# Side-chain swaps in a minibinder against NinG

The starting design is a helical minibinder of 77 residues, modelled with its second and third helices against a mostly helical surface of the recombination protein NinG from Enterobacteriaceae. All structures and binding effects described here come from computation, not from experiment.

Target sequence: MRDPRRRCRAPGCGAWFNLIYSNVYWCCEKHKSQYLAHQREKQKAKAQNRLKNKPVHHIRPQPTTAEKPLSHWLEVTERVVNTLCREMALANGEGCISCGTHQAKVWHAGHYKTVAKASHLRFTRININLQCDDCNVGKSGNIKAYRVGLVEKIGEAAVQGLDNDNRIHRWTIEELEAIRLQAYADLRALKKTLEAA

Starting binder sequence: MSEEEKRRAVEEYREEFERLLARTTSPEALGEPLYFMQMVQRKLGRILSEEETRAVIAEFRRMHHEQGEEILRAARR

Predicted structure:
């Protein structure tokens, strides 16, 4: 009886190897690097094409004339900012901040400092990074690994800036509308850049 | 856009980034240079190749990292 086998998925290889861990798709360390680079480029291209094909009128703010509680506008704003952060990260070829994967069933905009612990940071873009569903949901955010990846992305000093930011802030509907307007503008600017490439 | 115009644009962004980093003296302020980098990446992506843009952003990231390390070093003093 022999261990299960898999074909190496590095471009141009296809050699059989003994499968020890279900998440391994390469036969050696050299082909690990090639496989991961290939996956990154595939996910990046998919995200860039999705944004290029999105009509510009779908990237626009909703009016704030409806009478709704602050909690409603917090939720709407969170969705818009999370979309911006997720789409920018994917279009830039980033993977999960916690585990580095470029493969996920669902991509999340994960917070380093949670809304419950730091509501003033809930729309701070360096606090919001791409996570796969396994890390965001299945591992309670995987915060220890999150920090390691975040330090690699923005540096230890910037992460300490987040850790030590103890400000208290009360959101207003006007601030939230301004945040949404800027996020939509940045999405349209990203689309324009991708179309020029 | 000519190669000289592209080079000048990069130098102007570099000089502006250096000034921004020089006035970035606390950990809490390090986010703004990162947002500036994202804007530069989008602007340069319209006129440079992806490889050229990546190289400029990598340089800016090294500068940002060095400033962050100086901030941490100064805080121990």
């Amino acid at each position: 009886m022999r261990d299960p086998r898999r074909r190496c998925r590095a471009p141009g290889c296809g050699a059989w190897f003994n499968l020890i861990y279900s998440n391994v798709y390469w036969c050696c360390e050299k082909h690990k690097s090639q496989y991961l680079a290939h996956q990154r480029e595939k996910q990046k291209a998919k995200a860039q094409n999705r944004l290029k094909n999105k009509p510009v009128h779908h990237i626009r703010p909703q009016p704030t004339t409806a009478e709704k509680p602050l909690s409603h506008w917090l939720e709407v704003t969170e969705r818009v900012v999370n979309t911006l952060c997720r789409e920018m990260a994917l279009a830039n070829g980033e993977g999960c901040i916690s585990c580095g994967t470029h493969q996920a069933k669902v991509w999340h905009a994960g917070h380093y400092k949670t809304v419950a612990k730091a509501s003033h940071l809930r729309f701070t873009r360096i606090n919001i990074n791409l996570q796969c569903d396994d890390c965001n949901v299945g591992k309670s955010g995987n915060i220890k690994a999150y920090r390691v990846g975040l330090v690699e992305k923005i540096g230890e000093a910037a992460v300490q800036g987040l850790d030590n930011d103890n400000r208290i802030h009360r959101w207003t509907i006007e601030e939230l509308e301004a945040i949404r307007l800027q996020a939509y503008a940045d999405l349209r600017a990203l689309k324009k850049t991708l179309e020029a490439a | 856009m000519s190669e000289e115009e592209k080079r000048r644009a990069v130098e102007e962004y570099r000089e502006e980034f250096e000034r921004l980093l020089a006035r970035t003296t606390s950990p809490e302020a390090l986010g703004e240079p990162l947002y500036f980098m994202q804007m530069v990446q989008r602007k340069l992506g319209r006129i440079l190749s992806e490889e050229e843009t990546r190289a400029v952003i990598a340089e800016f990231r090294r500068m940002h990292h060095e400033q962050g390390e100086e901030i941490l070093r100064a805080a121990r003093r």

Helix 2 supplies most of the interface. Its Leu34 and Tyr35 lie near target Ile126, while its Arg42 forms a salt bridge with target Asp186. From helix 3, Glu50 pairs with target Lys44, and Leu72 rests against target Ala157. Each round applies a few swaps to the parent, meaning the best design so far.

## Round 1: L34F, Q38F and H64F

Three binder positions become phenylalanine. Beforehand, Leu34 touches target Ile126 and Ile154, while Gln38 and His64 only graze target Met88 and Ile154, respectively.

The set is predicted to boost binding and becomes the parent. In a shifted pose, Phe34 meets target Lys153 and Ile154, Phe38 covers Met88, Asn92 and Leu190, and Phe64 reaches Ile154. Burying more nonpolar surface plausibly helps, although no single ring can be credited.

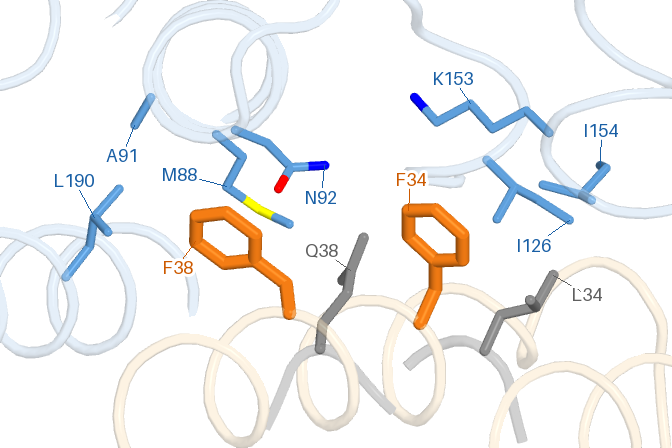
L34F and Q38F near target Met88, Asn92, Ile126 and Ile154, with old side chains gray, new ones orange and target residues blue. These views use one predicted model apiece and draw its polar contacts as dashes; the description keeps to bonds found in a majority of the models.

## Round 2: P27F and Q41H

On helix 2, Pro27 contacts target Gly161, and Gln41 lies just within reach of target Asn92.

This pair is computed to be favorable, and both swaps carry forward. Phe27 spreads over target Ala158 and Gly161, whose small size leaves room for a ring, while His41 remains marginal. The contacts suggest Phe27 as the larger contributor, though the swaps are not tested separately.

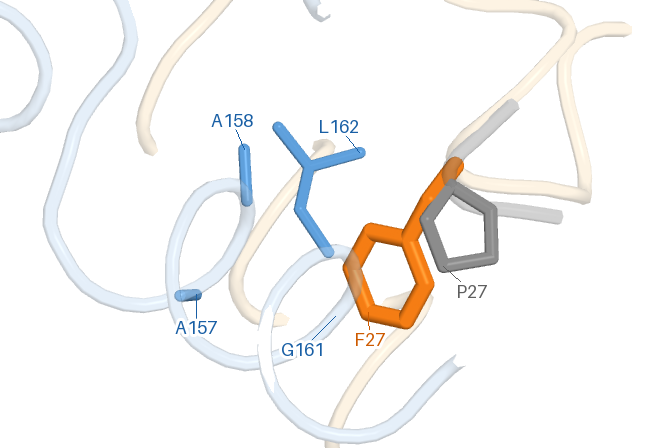
P27F beside target Ala157, Ala158, Gly161 and Leu162.

## Round 3: F34Q, F38W and H41N

In the parent, Phe34 leans on target Lys153, Phe38 spans Met88, Ala91, Asn92 and Leu190, and His41 skims Asn92.

Predicted binding is about the same, so the parent stays. Trp38 keeps the old ring's partners and hydrogen-bonds to the target Met88 backbone, Asn41 bonds to Asn92, and Gln34 makes little contact. Gains may offset losses, or the ring at position 34 may be dispensable.

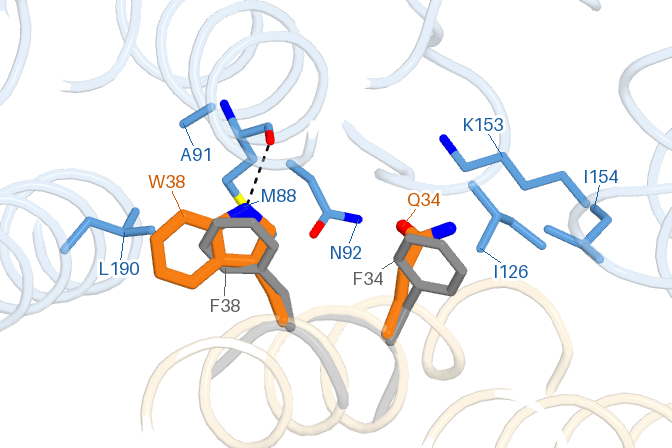
F38W and F34Q with target Met88, Asn92, Lys153 and Leu190.

## Round 4: E28S and F64I

Binder Glu28 touches target His120 and Thr124, hydrogen-bonding to the former, and forms a salt bridge with Arg167 near the like-charged Asp165. Binder Phe64 lies against target Ile154.

The swaps are computed to be roughly neutral and are not kept. Both smaller residues largely lose contact, while binder Phe34 moves onto target Ile126 and Ile154. Glu28 may be worth little overall because it combines attraction with repulsion.

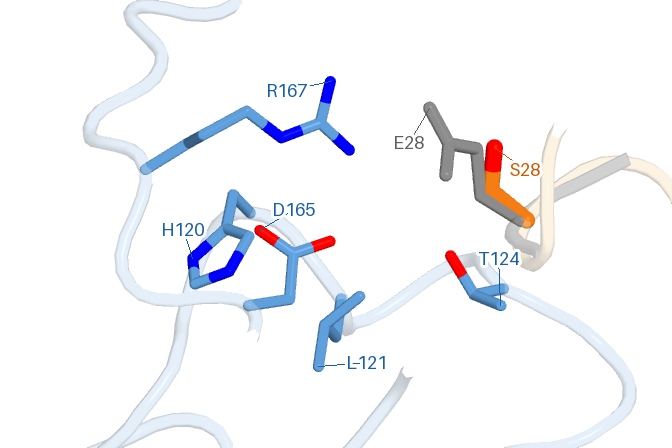
E28S near target His120, Thr124, Asp165 and Arg167.

## Round 5: E28D, R46K and E69D

Each swap preserves charge. Glu28 engages target His120 and Arg167, Arg46 hydrogen-bonds to the target Thr193 backbone and touches Ala196, and Glu69 contacts target Ala157.

Together they are predicted to diminish binding greatly. Asp28 keeps the His120 bond but loses the salt bridge, Lys46 trades its contacts for target Ala197, and Asp69 scarcely reaches Ala157. Matching charge apparently cannot replace reach and geometry. Since Ser28 was tolerated, the lost Arg46 bond is a reasonable suspect.

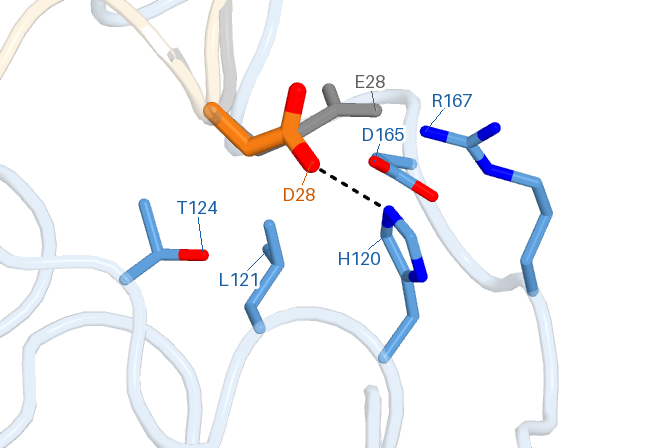
E28D with target His120, Thr124, Asp165 and Arg167.

## Round 6: G31E, Y35V and H41K

Binder Gly31 lies at the fringe of target Arg125 and Ile126, as His41 does at Asn92. Tyr35 fits against target Met88 and Asp186 and hydrogen-bonds to the latter's backbone.

The computed effect is strongly unfavorable. Glu31 gains a salt bridge with target Arg125, and Lys41 bonds to Asn92, though close to the positive target Arg40. Val35 loses the tyrosine's packing and hydrogen bond, a cost that may outweigh the new polar contacts.

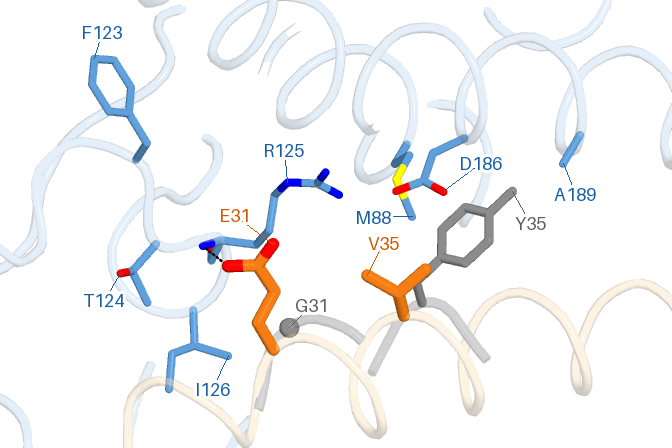
Y35V and G31E among target Met88, Arg125, Ile126 and Asp186.

## Round 7: F27P, E28S and Y35V

These swaps replace Phe27 at target Ala158 and Gly161, Glu28 at His120 and Arg167, and Tyr35 at Met88 and Asp186.

Predicted binding diminishes sharply. Pro27 touches only Gly161, Ser28 hydrogen-bonds to Arg167, and Val35 contacts target Met88 and Arg125 but not Asp186. Both variants carrying Val35 fare badly, which suggests that the tyrosine matters, although neither isolates it.

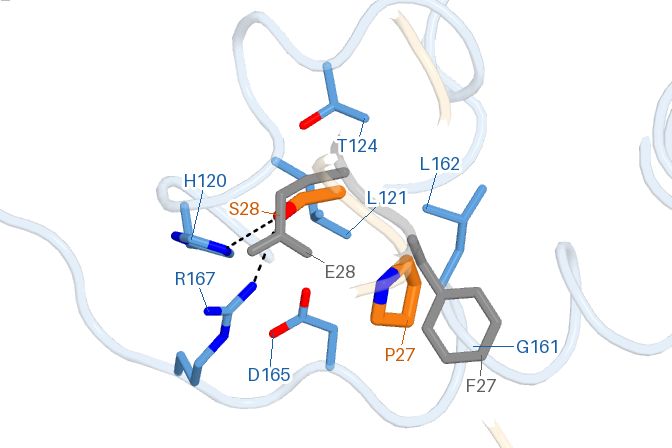
E28S and F27P near target His120, Gly161 and Arg167.

## Round 8: F34G and H65N

Phe34 on helix 2 contacts target Lys153, and His65 on helix 3 covers the neighboring Ile154 and Gly155.

This combination is computed to be highly unfavorable. The variant cannot be placed reliably, so its contacts offer no explanation. Glycine removes a side chain and tends to destabilize helices, which could loosen the main binding helix.

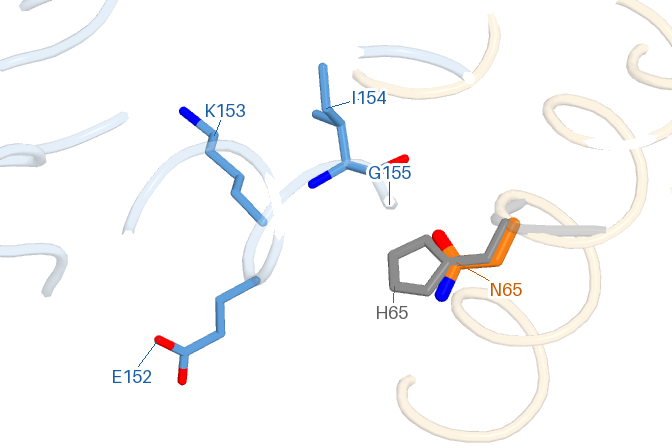
H65N, overlaid on the parent's pose, beside target Glu152, Lys153, Ile154 and Gly155.

## Round 9: Y35W, F38I and R61D

Binder Tyr35 and Phe38 both adjoin target Met88, while Arg61 hydrogen-bonds to the target Glu152 backbone.

The swaps are predicted to diminish binding severely, and no dependable binding geometry emerges. On chemical grounds alone, tryptophan may be too bulky for the tyrosine's site, branched isoleucine may fit poorly, and aspartate cannot donate arginine's hydrogen bond.

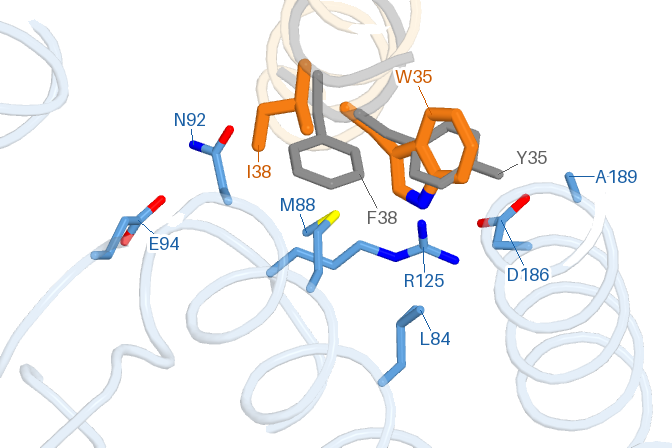
Y35W and F38I with target Met88, Asn92, Arg125 and Asp186.

## Round 10: F27D, R46P and F64R

In the parent, Phe27 covers target Ala158 and Gly161, Arg46 holds the target Thr193 backbone, and Phe64 meets target Ile154.

The prediction is very unfavorable, and the binder's placement is uncertain. Two charges replace rings that faced nonpolar surface, and proline may disrupt helix 2. Any of these could contribute.

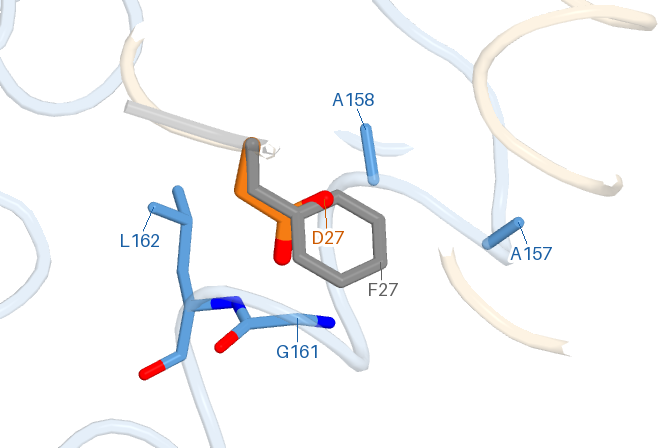
F27D, superimposed on the parent's pose, near target Ala157, Ala158 and Gly161.

## Round 11: G31M and M39Q

Binder Gly31 has only glancing contact with target Arg125 and Ile126, whereas Met39 nestles among target Ala189, Leu190 and Thr193.

The pair is predicted to diminish binding substantially. Met31 reaches Arg125 and Ile126, but Gln39 finds no lasting partner, and binder Tyr35 loses its hydrogen bond to target Asp186. Added bulk at position 31 may disturb its neighbors, compounding the loss of Met39.

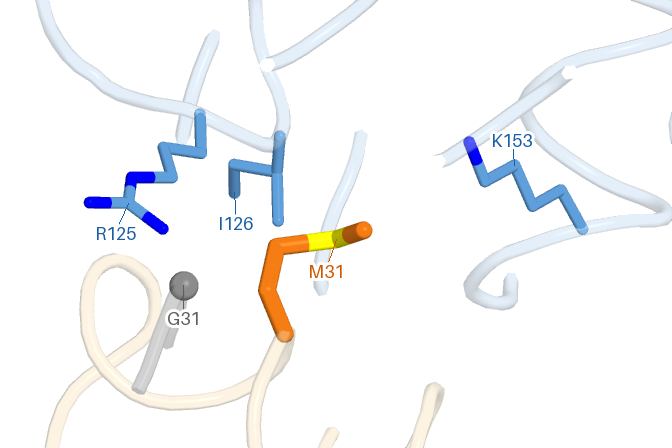
G31M beside target Arg125, Ile126 and Lys153.

## Round 12: G31D, M39E and R42L

Gly31, near target Arg125, and Met39, against Leu190, now change alongside Arg42, which in this parent sits close to the like-charged target Lys44.

Computed binding hardly changes, and the parent is retained. Asp31 hydrogen-bonds to the backbone of target Arg125 and Ile126, Leu42 meets target Thr193 and Leu194, and Glu39 has no stable contact. The gains at positions 31 and 42 may compensate for the missing methionine.

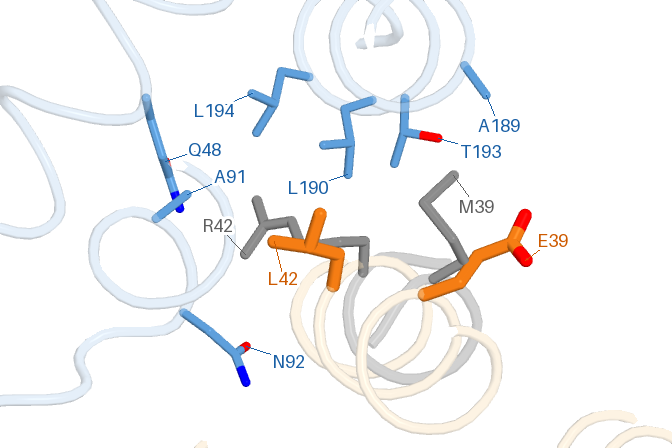
R42L and M39E near target Ala189, Leu190, Thr193 and Leu194.

## Round 13: H41S and L72H

Binder His41 brushes target Asn92, and Leu72 on helix 3 rests on target Ala157.

The predicted effect is about neutral, so neither swap is kept. Ser41 stays peripheral, and His72 still touches Ala157, although binder Arg76 loses a hydrogen bond to target Gln160. Both positions appear fairly tolerant.

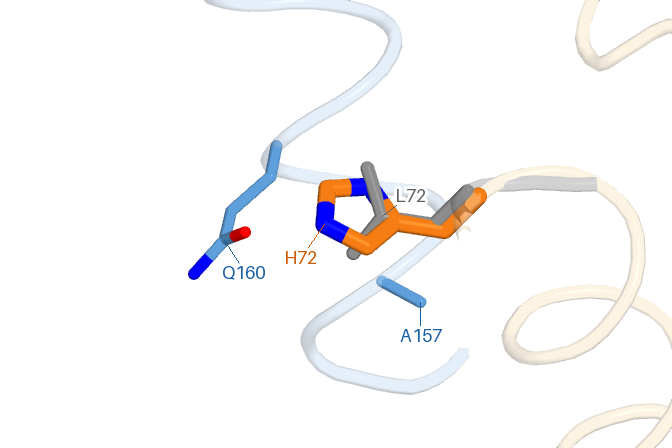
L72H with target Ala157 and Gln160.

## Round 14: F34L, F38Q and R42L

Phe34, at target Lys153, and Phe38, over the patch around Met88, return to their starting identities. Arg42, near target Lys44, becomes leucine.

This set is predicted to boost binding and gives the new parent. Leu34 contacts target Ile126 and Lys153. Gln38 touches Met88 and hydrogen-bonds to target Glu94 and, through its own backbone, Asn92. Leu42 settles against target Asn92 and Leu194, and binder His41 now bonds to Asn92. Exchanging charge repulsion for nonpolar contact probably helps, together with the new hydrogen bonds.

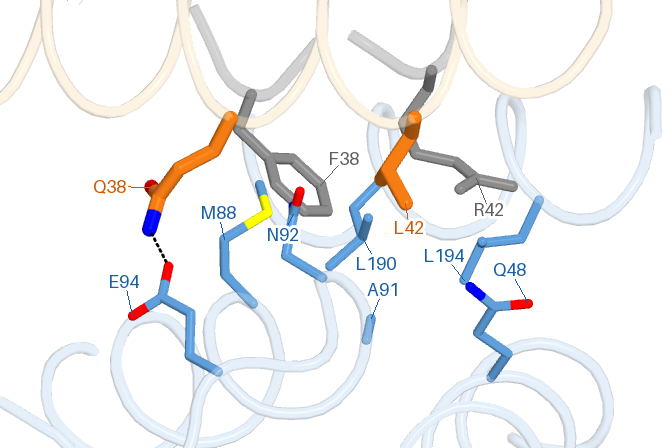
F38Q and R42L among target Met88, Asn92, Glu94 and Leu194.

## Round 15: E28A, H41N and E69A

In the new parent, Glu28 pairs with target Arg167, His41 bonds to target Asn92, and Glu69 touches target Ala157.

Binding is computed to be essentially unchanged, and the parent stands. Asn41 preserves the hydrogen bond, while both alanines give up most contact. Neither glutamate seems essential, which adds to the suspicion about R46K in round 5.

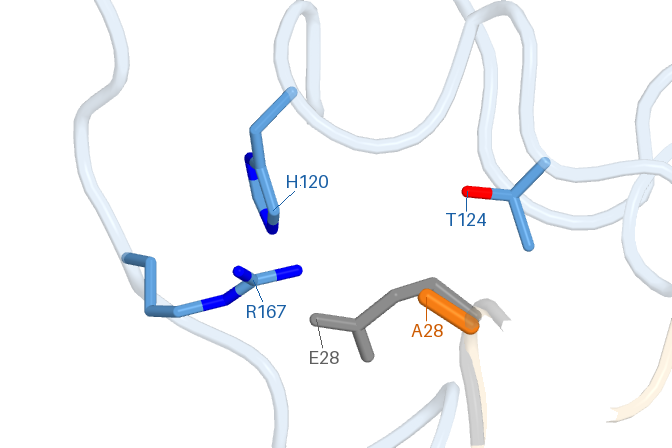
E28A beside target His120, Thr124 and Arg167.

## Round 16: E28N, R61Y and G68Y

Glu28, the partner of target Arg167, changes with two helix 3 residues that make scant contact: Arg61 near target Glu152 and Lys153, and Gly68 near Ala157.

The result is computed to be markedly unfavorable. Asn28 loses the salt bridge. Tyr61 reaches target Lys153 and Ile154, and Tyr68 covers Ala157, Ala158 and Gly161, but binder Phe27, Leu34 and Phe64 each lose a contact there. The tyrosines seem to compete for surface that is already occupied.

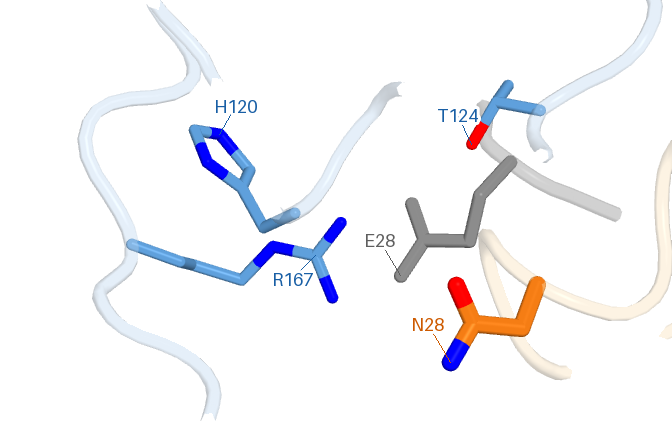
E28N near target His120, Thr124 and Arg167.

## Round 17: F27N and F64P

Two binder rings are replaced: Phe27 over target Ala158 and Gly161, and Phe64 against target Ile154.

The swaps are predicted to diminish binding and are dropped. Asn27 retains only Ala158, and Pro64 makes no persistent contact. Because Ile64 also lost contact yet was tolerated, reduced coverage at position 27 or a proline distortion of helix 3 is the likelier cause.

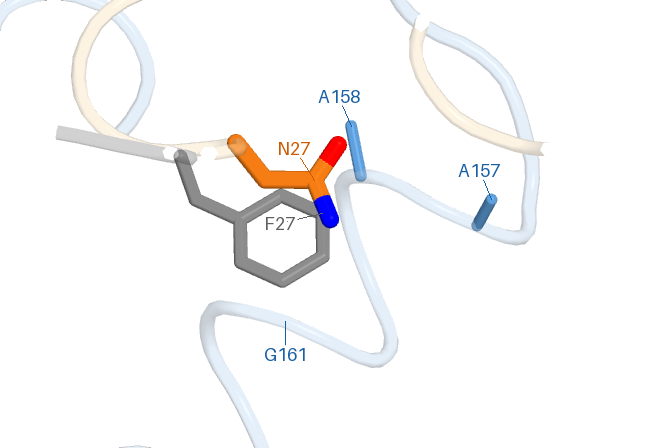
F27N with target Ala157, Ala158 and Gly161.

## The resulting design and what NinG wants

The best design overall comes from round 14. It differs from the start by P27F, Q41H, R42L and H64F, has a confidently modelled interface, and is predicted to bind far better.

Final binder sequence: MSEEEKRRAVEEYREEFERLLARTTSFEALGEPLYFMQMVHLKLGRILSEEETRAVIAEFRRMFHEQGEEILRAARR

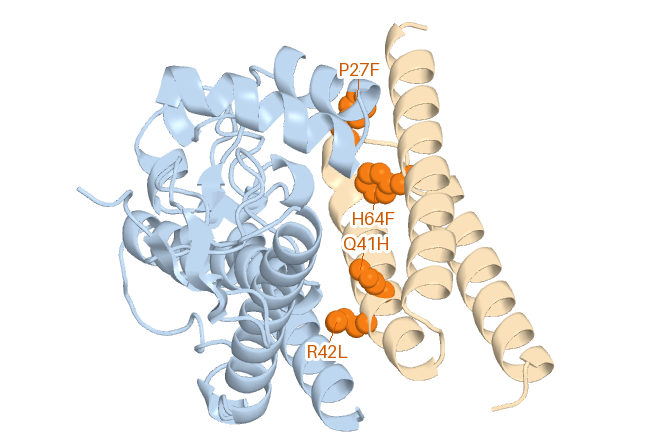
The final complex, with the target pale blue, the binder pale orange and side chains that differ from the start as orange spheres.

The predictions favor a largely nonpolar face on helix 2: an aromatic ring at position 27 over target Ala158 and Gly161, leucine at 34 near Ile126, tyrosine at 35 between Met88 and Asp186, methionine at 39 against Leu190, and leucine at 42 beside Leu194. Hydrogen-bonding side chains suit binder positions 38 and 41, near target Glu94 and Asn92, and arginine at 46 reaches the Thr193 backbone. On helix 3, Phe64 and His65 cover target Ile154. Binder positions 28, 41, 64, 69 and 72 accept some substitutions.

The predictions disfavor introducing proline or glycine into the contact helices, replacing the rings at 27 and 35, and adding bulk that displaces existing contacts. Because every round combines swaps, these preferences remain inferences about individual residues.